The binder covered a surface built largely from loops, with helices at its edges, on a target annotated as an alpha-ribazole phosphatase or probable phosphoglycerate mutase. Segments from both ends of the target chain met there, mixing aromatic and aliphatic side chains with charged ones. The binder was a helical miniprotein of 63 residues.

Target sequence: MAVKLIYETHAITVDNETGIATGWLPGELSARGRELAVELGVRRAGVDVVYSSDLRRAVQTAEVAFGGGREVLRDVRLRECDYGIYNGRPVDELARLRRRHVDVPWPGGQSYRQVVAETAAFLEEVMERWQGRTVLVIAHSANRWALQNLLHGVPLEELVDAPFDWRPGWEYSLA

Starting binder: MTKEEAKKLAKKLMKEIAAEPEEMEGEKAHAARVRRNKKRLRELLKINPNLKRDAEPYIYDII

Predicted starting complex, target first:
């Protein structure tokens, strides 16, 4: 029996609305983000297990979505890339440099390859524990890229330069 | 283009951004299509600003 993995990004933050790359800094959902998190909770009410990143914006998304009415398993392996000294800088500035940090860590931070390794370790646990179940993950763009790389073999270099193709969830089958 | 025409096209573009890649569509082609659709959607918001609330998930960089 496979695991049905549903990935959702955290809801819109104030930083998203102002073009700031939050990274490992605390971020706050915007007013619109809170509305979208409510919608996420409605469409995902039927999942068996919920994980989230432990970063504040993902925690807030899960809290708004599920209101304490169910357990949410927080996992540090689901964090966005640590941009090091670039945490909190303009998205446009990071976009010019991001491809350089696929294999080389951001100064004081992580590479995207390290995020892939963290996400892979998380997926191994999910596959071991939740066979036959539907698992929701509330996480970040770097985890979306990690899933594409790990599960579909897409090179990270193509993913980190691509525009974010938001949708209300991506579905993967973990065998 | 009228505000109603912009609304109709914007709904189409949002659906296309959210859609699964076409079966034969490679990752680069998908990225290009999403980039074009996002750009066009931003232009439509200048014609009909009332679309902003519905369009926000599709136009921000959630990174």
């Amino acid at each position: 029996m496979a695991v049905k993995l549903i990935y959702e990004t955290h809801a819109i933050t104030v930083d998203n609305e102002t073009g700031i790359a939050t990274g490992w800094l605390p971020g706050e959902l915007s007013a619109r983000g809170r509305e979208l998190a409510v919608e996420l909770g409605v469409r995902r009410a039927g999942v068996d297990v919920v994980y989230s990143s432990d970063l504040r914006r993902a925690v807030q998304t899960a809290e708004v979505a599920f209101g304490g009415g169910r357990e949410v398993l927080r996992d540090v392996r689901l964090r966005e890339c640590d941009y090091g000294i670039y945490n909190g800088r303009p998205v446009d500035e990071l976009a010019r440099l991001r491809r350089r940090h696929v294999d080389v860590p951001w100064p004081g931070g992580q590479s995207y390859r390290q995020v892939v390794a963290e996400t892979a370790a998380f997926l191994e646990e999910v596959m071991e524990r939740w066979q036959g179940r539907t698992v929701l993950v509330i996480a970040h763009s770097a985890n979306r890229w990690a899933l594409q790389n790990l599960l579909h073999g897409v090179p990270l270099e193509e993913l980190v330069d691509a525009p974010f193709d938001w949708r209300p969830g991506w579905e993967y089958s973990l065998a | 283009m009228t505000k109603e025409e912009a609304k109709k096209l914007a709904k189409k573009l949002m659906k296309e951004i959210a859609a699964e890649p076409e079966e034969m569509e490679g990752e680069k082609a998908h990225a290009a299509r999403v980039r074009r659709n996002k750009k066009r959607l931003r232009e439509l918001l200048k014609i009909n600003p009332n679309l902003k609330r519905d369009a926000e998930p599709y136009i921000y960089d959630i990174i």

All structures and binding outcomes described here were computed, and none was measured in the laboratory. Each mutant of the binder was compared with the parent, meaning the best design up to that point.

The first mutant combined E27L and R53K. Binder Glu27, in the second helix, rested on target Val154, while binder Arg53, in the third, lay against target Arg32 and formed a salt bridge with target Glu35. Predicted binding was essentially unchanged, and the parent was kept. Leu27 touched target Val154 and Glu158, and Lys53 reproduced the contacts of the arginine, suggesting that either positive side chain could serve there.

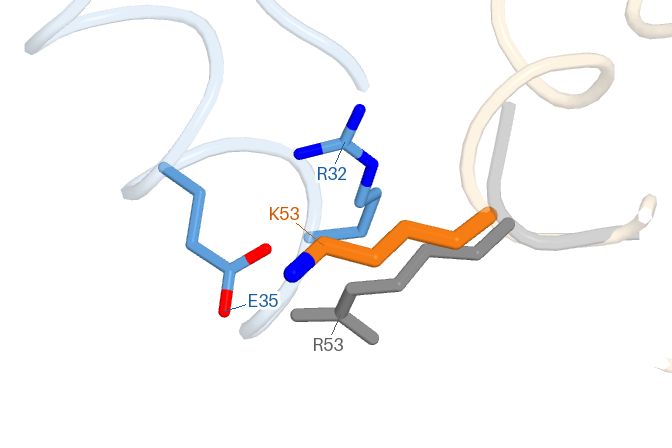
R53K beside target Arg32 and Glu35, with the old side chain in gray, the new one in orange and target residues in blue. In every panel, a dashed line is a polar contact in that particular model; the text counts only contacts that most of the models share.

I62Y and I63R altered the binder's C-terminal tail. Ile62 lay against target Thr9, Asn16, Phe164 and Trp166, whereas Ile63 only grazed the target. The pair was computed to be favorable and became the parent. Tyr62 exchanged target Asn16 for Ile12. Arg63 settled against target Trp145 and hydrogen-bonded to the backbone of Asp161 and Ala162, while its own backbone bonded to target Tyr83 and Arg98. Anchoring a loose terminus plausibly helped, although neither substitution was tested alone.

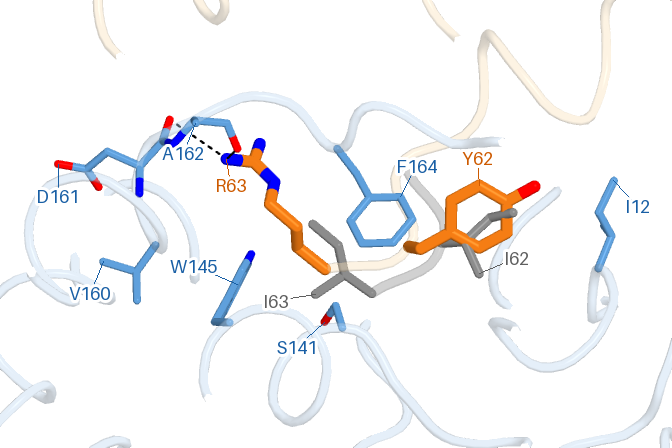
I62Y and I63R with target Ile12, Ser141, Trp145, Val160, Asp161, Ala162 and Phe164.

E27L was next paired with Y62I. Binder Glu27 still touched target Val154, and Tyr62 sat among target Thr9, Ile12, Phe164 and Trp166. The modelled interaction got stronger, and both substitutions were carried forward. Leu27 now leaned on target Glu158, and the restored Ile62 met target Thr9, His10, Ile12, Asn16 and Phe164. The backbones of binder Asp61 and Arg63 gained hydrogen bonds to target Asn16 and His10, respectively. The smaller residue at 62 may have let the tail seat more closely, but a contribution from Leu27 could not be excluded.

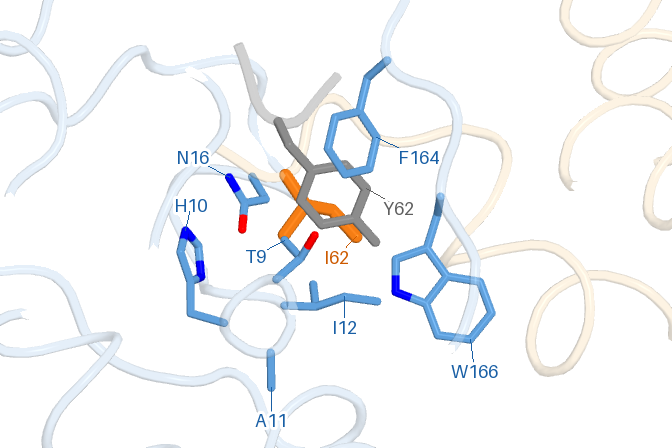
Y62I among target Thr9, His10, Ala11, Ile12, Asn16, Phe164 and Trp166.

K38V replaced a lysine in the binder's second helix that hydrogen-bonded to the backbone of target Phe164. This mutant came out far behind in the prediction. It could not be placed reliably on the target, so its contacts were unknown. Valine is short, has no side-chain hydrogen-bond donor and suits helices less well than lysine, any of which might have mattered.

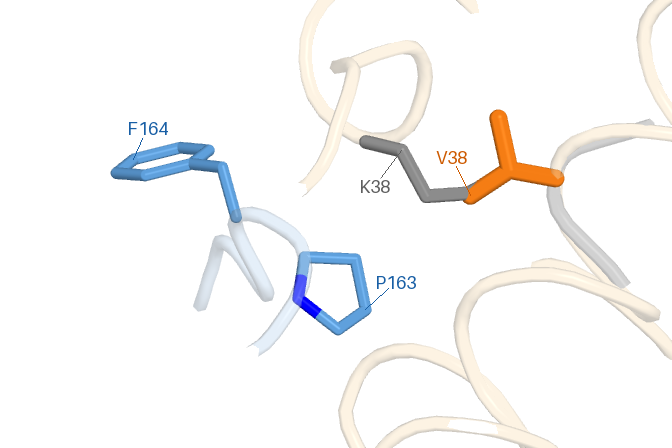
K38V laid onto the parent's pose, beside target Pro163 and Phe164.

In R53P, proline took the place of the binder arginine that lay along target Arg32 and paired with Glu35. The result was a poorer predicted binder. Pro53 kept a backbone hydrogen bond to target Arg32 but lost both the packing and the salt bridge. Lysine had preserved these, so their loss was a likely cause, perhaps along with strain from proline in a helix.

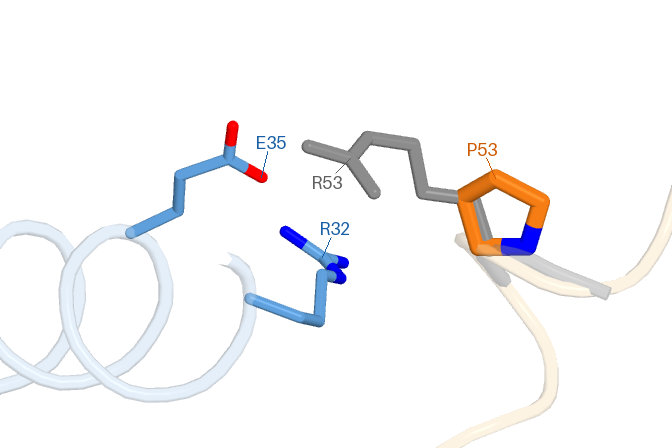
R53P with target Arg32 and Glu35.

K38Q and I62V were made together. Binder Lys38 bonded to the backbone of target Phe164, and Ile62 occupied the patch around target Thr9 and Ile12. The modelled interaction got weaker. Gln38 retained the hydrogen bond, while Val62 lost touch with target Thr9, and binder Ile17, Ala18 and Ala31 also lost some packing. The missing charge at 38, the smaller side chain at 62 or both could have been responsible.

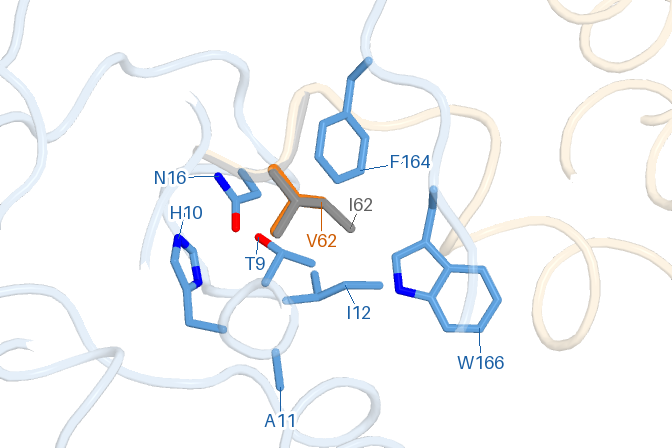
I62V among target Thr9, His10, Ala11, Ile12, Asn16, Phe164 and Trp166.

E56F changed a glutamate in the binder's third helix that formed a salt bridge with target Arg32 while lying near the like charge of target Glu17. The substitution was computed to be strongly unfavorable. Phe56 touched target Ile12, Glu17 and Arg32, but the salt bridge was gone, and binder Tyr60 and Asp61 lost their contacts with target Asn16. The ring probably unsettled the neighboring tail as well as removing a charge pair.

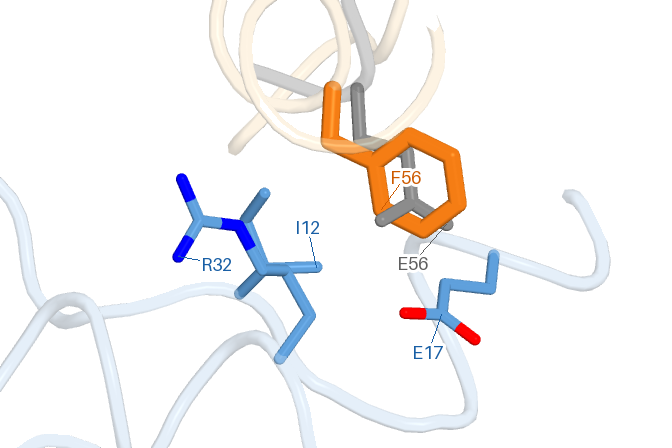
E56F with target Ile12, Glu17 and Arg32.

Another mutant joined R35Y with D61P. Binder Arg35, in the second helix, lay on target Pro163 and bonded to the backbone of Asp161. In the tail, Asp61 touched target Val91 and bonded through its backbone to Asn16. This was a much poorer predicted binder, for which no dependable bound arrangement emerged. Tyrosine may have failed to replace arginine's hydrogen bond, or proline may have forced the tail out of shape, and the two effects could not be separated.

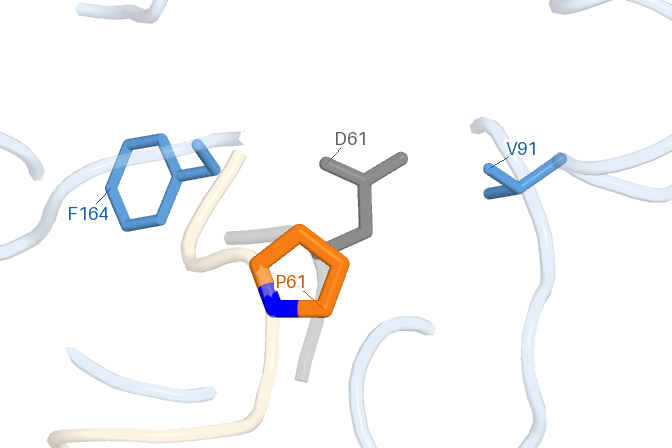
D61P with target Val91 and Phe164.

D61I and R63A both fell in the tail, where Asp61 contacted target Asn16 and Val91. In this parent, Arg63 nestled against target Ser141, Trp145 and Phe164, hydrogen-bonded to Ser141, and bonded through its backbone to target His10, Arg57 and His140. The modelled interaction became far weaker. Ala63 kept only target Trp145, Ile61 moved onto the patch around target Thr9 and Phe164, and Ile62 reached Val91. The tail appeared to have slipped in register, perhaps drawn by the new hydrophobic residue, released by the loss of arginine, or both.

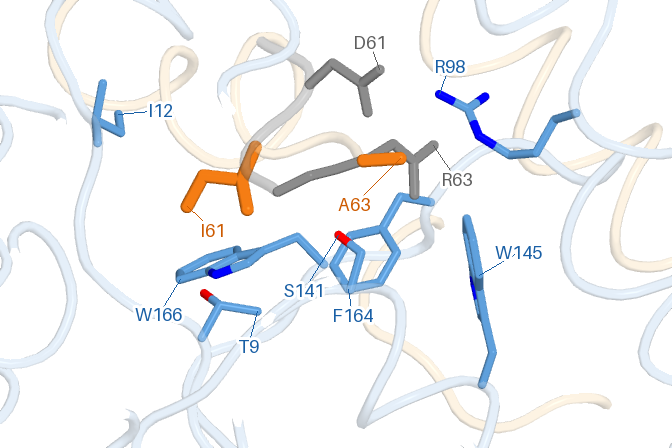
D61I and R63A with target Thr9, Ile12, Arg98, Ser141, Trp145, Phe164 and Trp166.

Y60R exchanged the tail tyrosine that covered target Ile12, Asn16 and Glu17. In the prediction it fell far behind the parent. Arg60 touched the same residues, though without a salt bridge to Glu17, and contacts elsewhere were both gained and lost. These shifts did not readily explain so large an effect, but a flat ring may fit this surface better than a flexible charged chain.

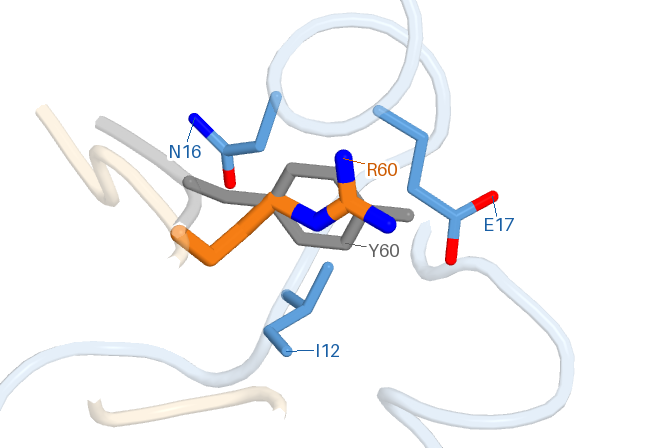
Y60R with target Ile12, Asn16 and Glu17.

E56D shortened the binder side chain that paired with target Arg32 by one methylene group. The change was computed to be unfavorable. Asp56 still touched Arg32 but formed no salt bridge, and the tail lost contacts with target Val91 and His140. In this parent, the shorter acid seemed less able to reach its partner.

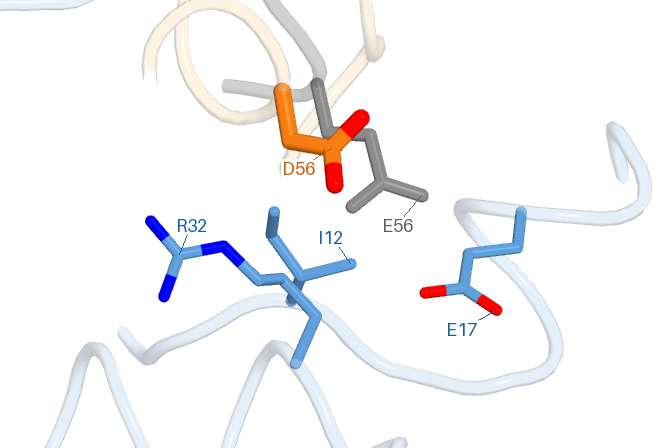
E56D with target Ile12, Glu17 and Arg32.

E25G lay in the loop between the binder's first two helices, where Glu25 made no lasting contact with the target. The mutant came out ahead in the prediction and became the parent. Gly25 made no lasting contact either, but binder His30 regained a hydrogen bond to target Asp165, while binder Glu20 lost its packing against target Arg167. Direct contacts did not explain the gain. Glycine may have eased the turn into the second helix.

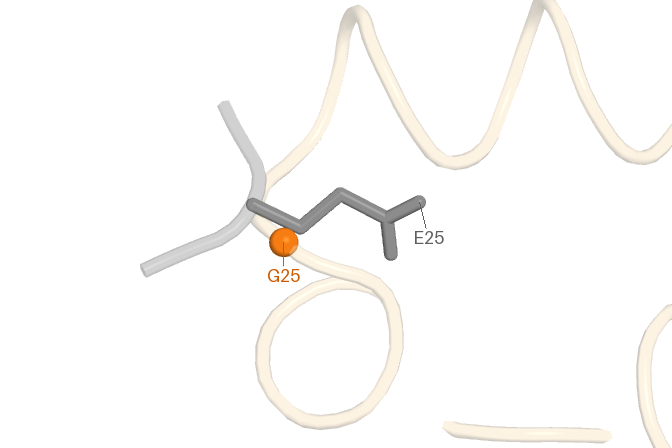
E25G, with no target residue near enough to be drawn.

I17V and K38F were introduced into this new parent. Ile17, in the binder's first helix, rested on target Asp165, and Lys38 bonded to the backbone of target Phe164. Together the substitutions were computed to be highly unfavorable. Val17 kept its contact, but Phe38 merely brushed Phe164, and binder Arg63 lost its hydrogen bond to target Ser141. By analogy with K38V, the absence of a donor at 38 was a plausible cause, although I17V could have contributed.

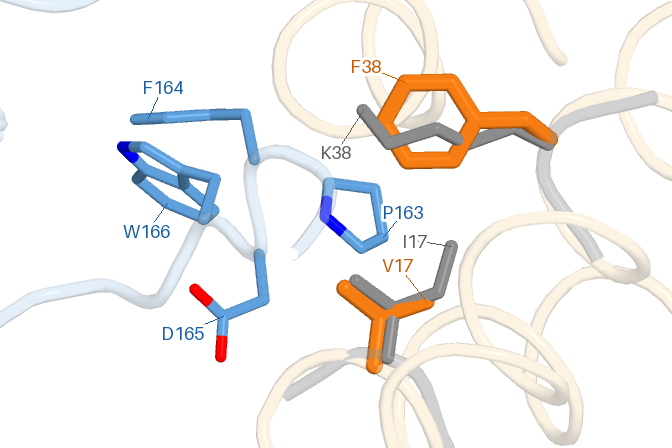
I17V and K38F with target Pro163, Phe164, Asp165 and Trp166.

Y60E put an acid in place of the binder ring lying over target Ile12, Asn16 and Glu17. The modelled interaction weakened. Glu60 made only glancing contacts, and binder Glu56 lost its salt bridge to target Arg32. Repulsion from target Glu17 was possible, but since both charges had fared poorly at position 60, loss of the aromatic surface was the simpler inference.

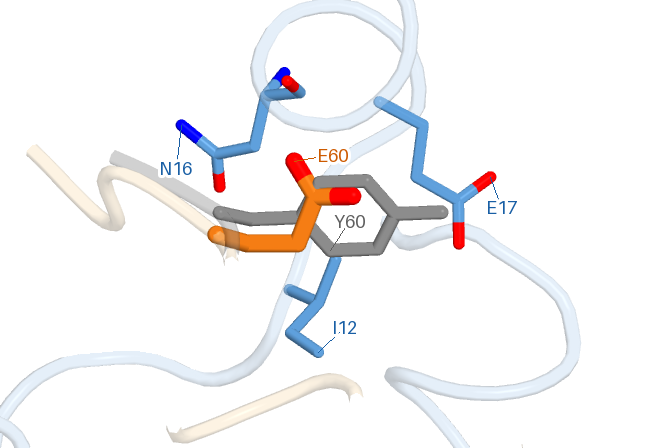
Y60E with target Ile12, Asn16 and Glu17.

E20Q neutralized a binder loop residue that formed a salt bridge with target Arg167. The mutant was about level with the parent in the prediction and was not carried forward. Gln20 and binder Pro21 both came to rest on target Trp170. Either this packing offset the lost salt bridge, or the bridge had contributed little.

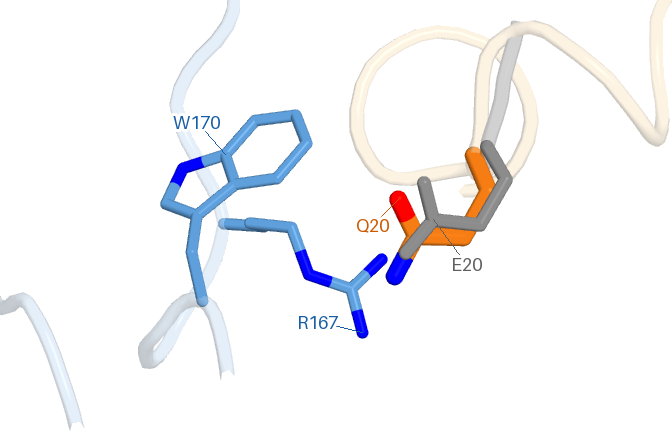
E20Q with target Arg167 and Trp170.

E56D was also made in the parent carrying Gly25, where binder Glu56 again paired with target Arg32. This time predicted binding was about the same, and the parent was retained. Asp56 kept the salt bridge, although binder Asp61 lost touch with target Val91. Taken with the earlier mutants at 56, this suggested that maintaining the charge pair mattered more than which acid supplied it.

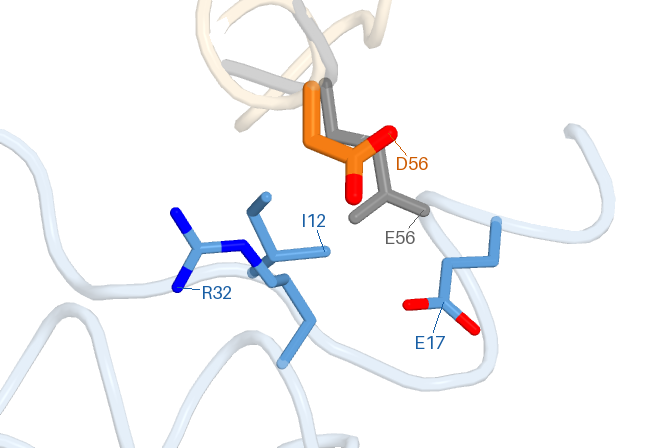
E56D in the Gly25 parent, with target Ile12, Glu17 and Arg32.

The best design of the series differed from the start by E25G, E27L and I63R. It was a far better predicted binder than the starting design, and its interface was modelled with confidence.

Final binder: MTKEEAKKLAKKLMKEIAAEPEEMGGLKAHAARVRRNKKRLRELLKINPNLKRDAEPYIYDIR

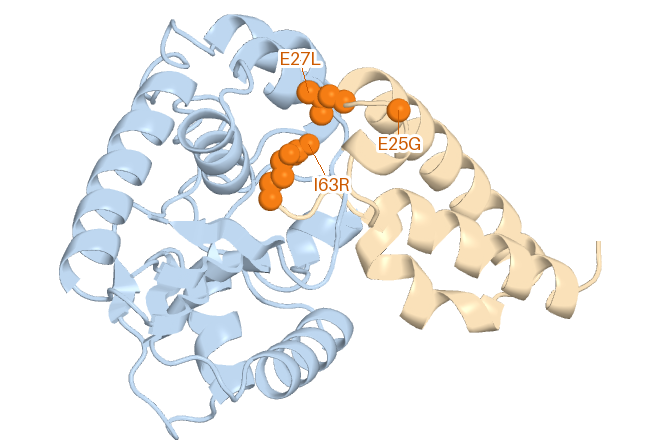
The whole final complex, with the target in pale blue, the binder in pale orange and the side chains that differ from the start as orange spheres.

Overall, the predictions favored a binder with a closely seated tail. This meant an aromatic ring at binder position 60 over target Ile12, Asn16 and Glu17, isoleucine at 62 against target His10, Ile12 and Phe164, and arginine at 63 beside target Ser141 and Trp145, although the evidence for 62 and 63 came from paired substitutions. In the third helix, they favored a positive residue at 53 for target Glu35 and an acid at 56 for target Arg32, with glutamate more dependable than aspartate. Binder Pro57 and Tyr58 covered target Trp166 but were never varied.

Along the target loop from Asp161 to Asp165, the favored design offered long hydrogen-bond donors, Arg35 and Lys38, to the target backbone. Glycine was preferred to glutamate at binder position 25, leucine was accommodated at 27, and glutamine was tolerated at 20. The predictions argued against hydrophobic residues at 38, proline at 53, phenylalanine at 56 and either charge at 60, and against the combinations of R35Y with D61P and D61I with R63A.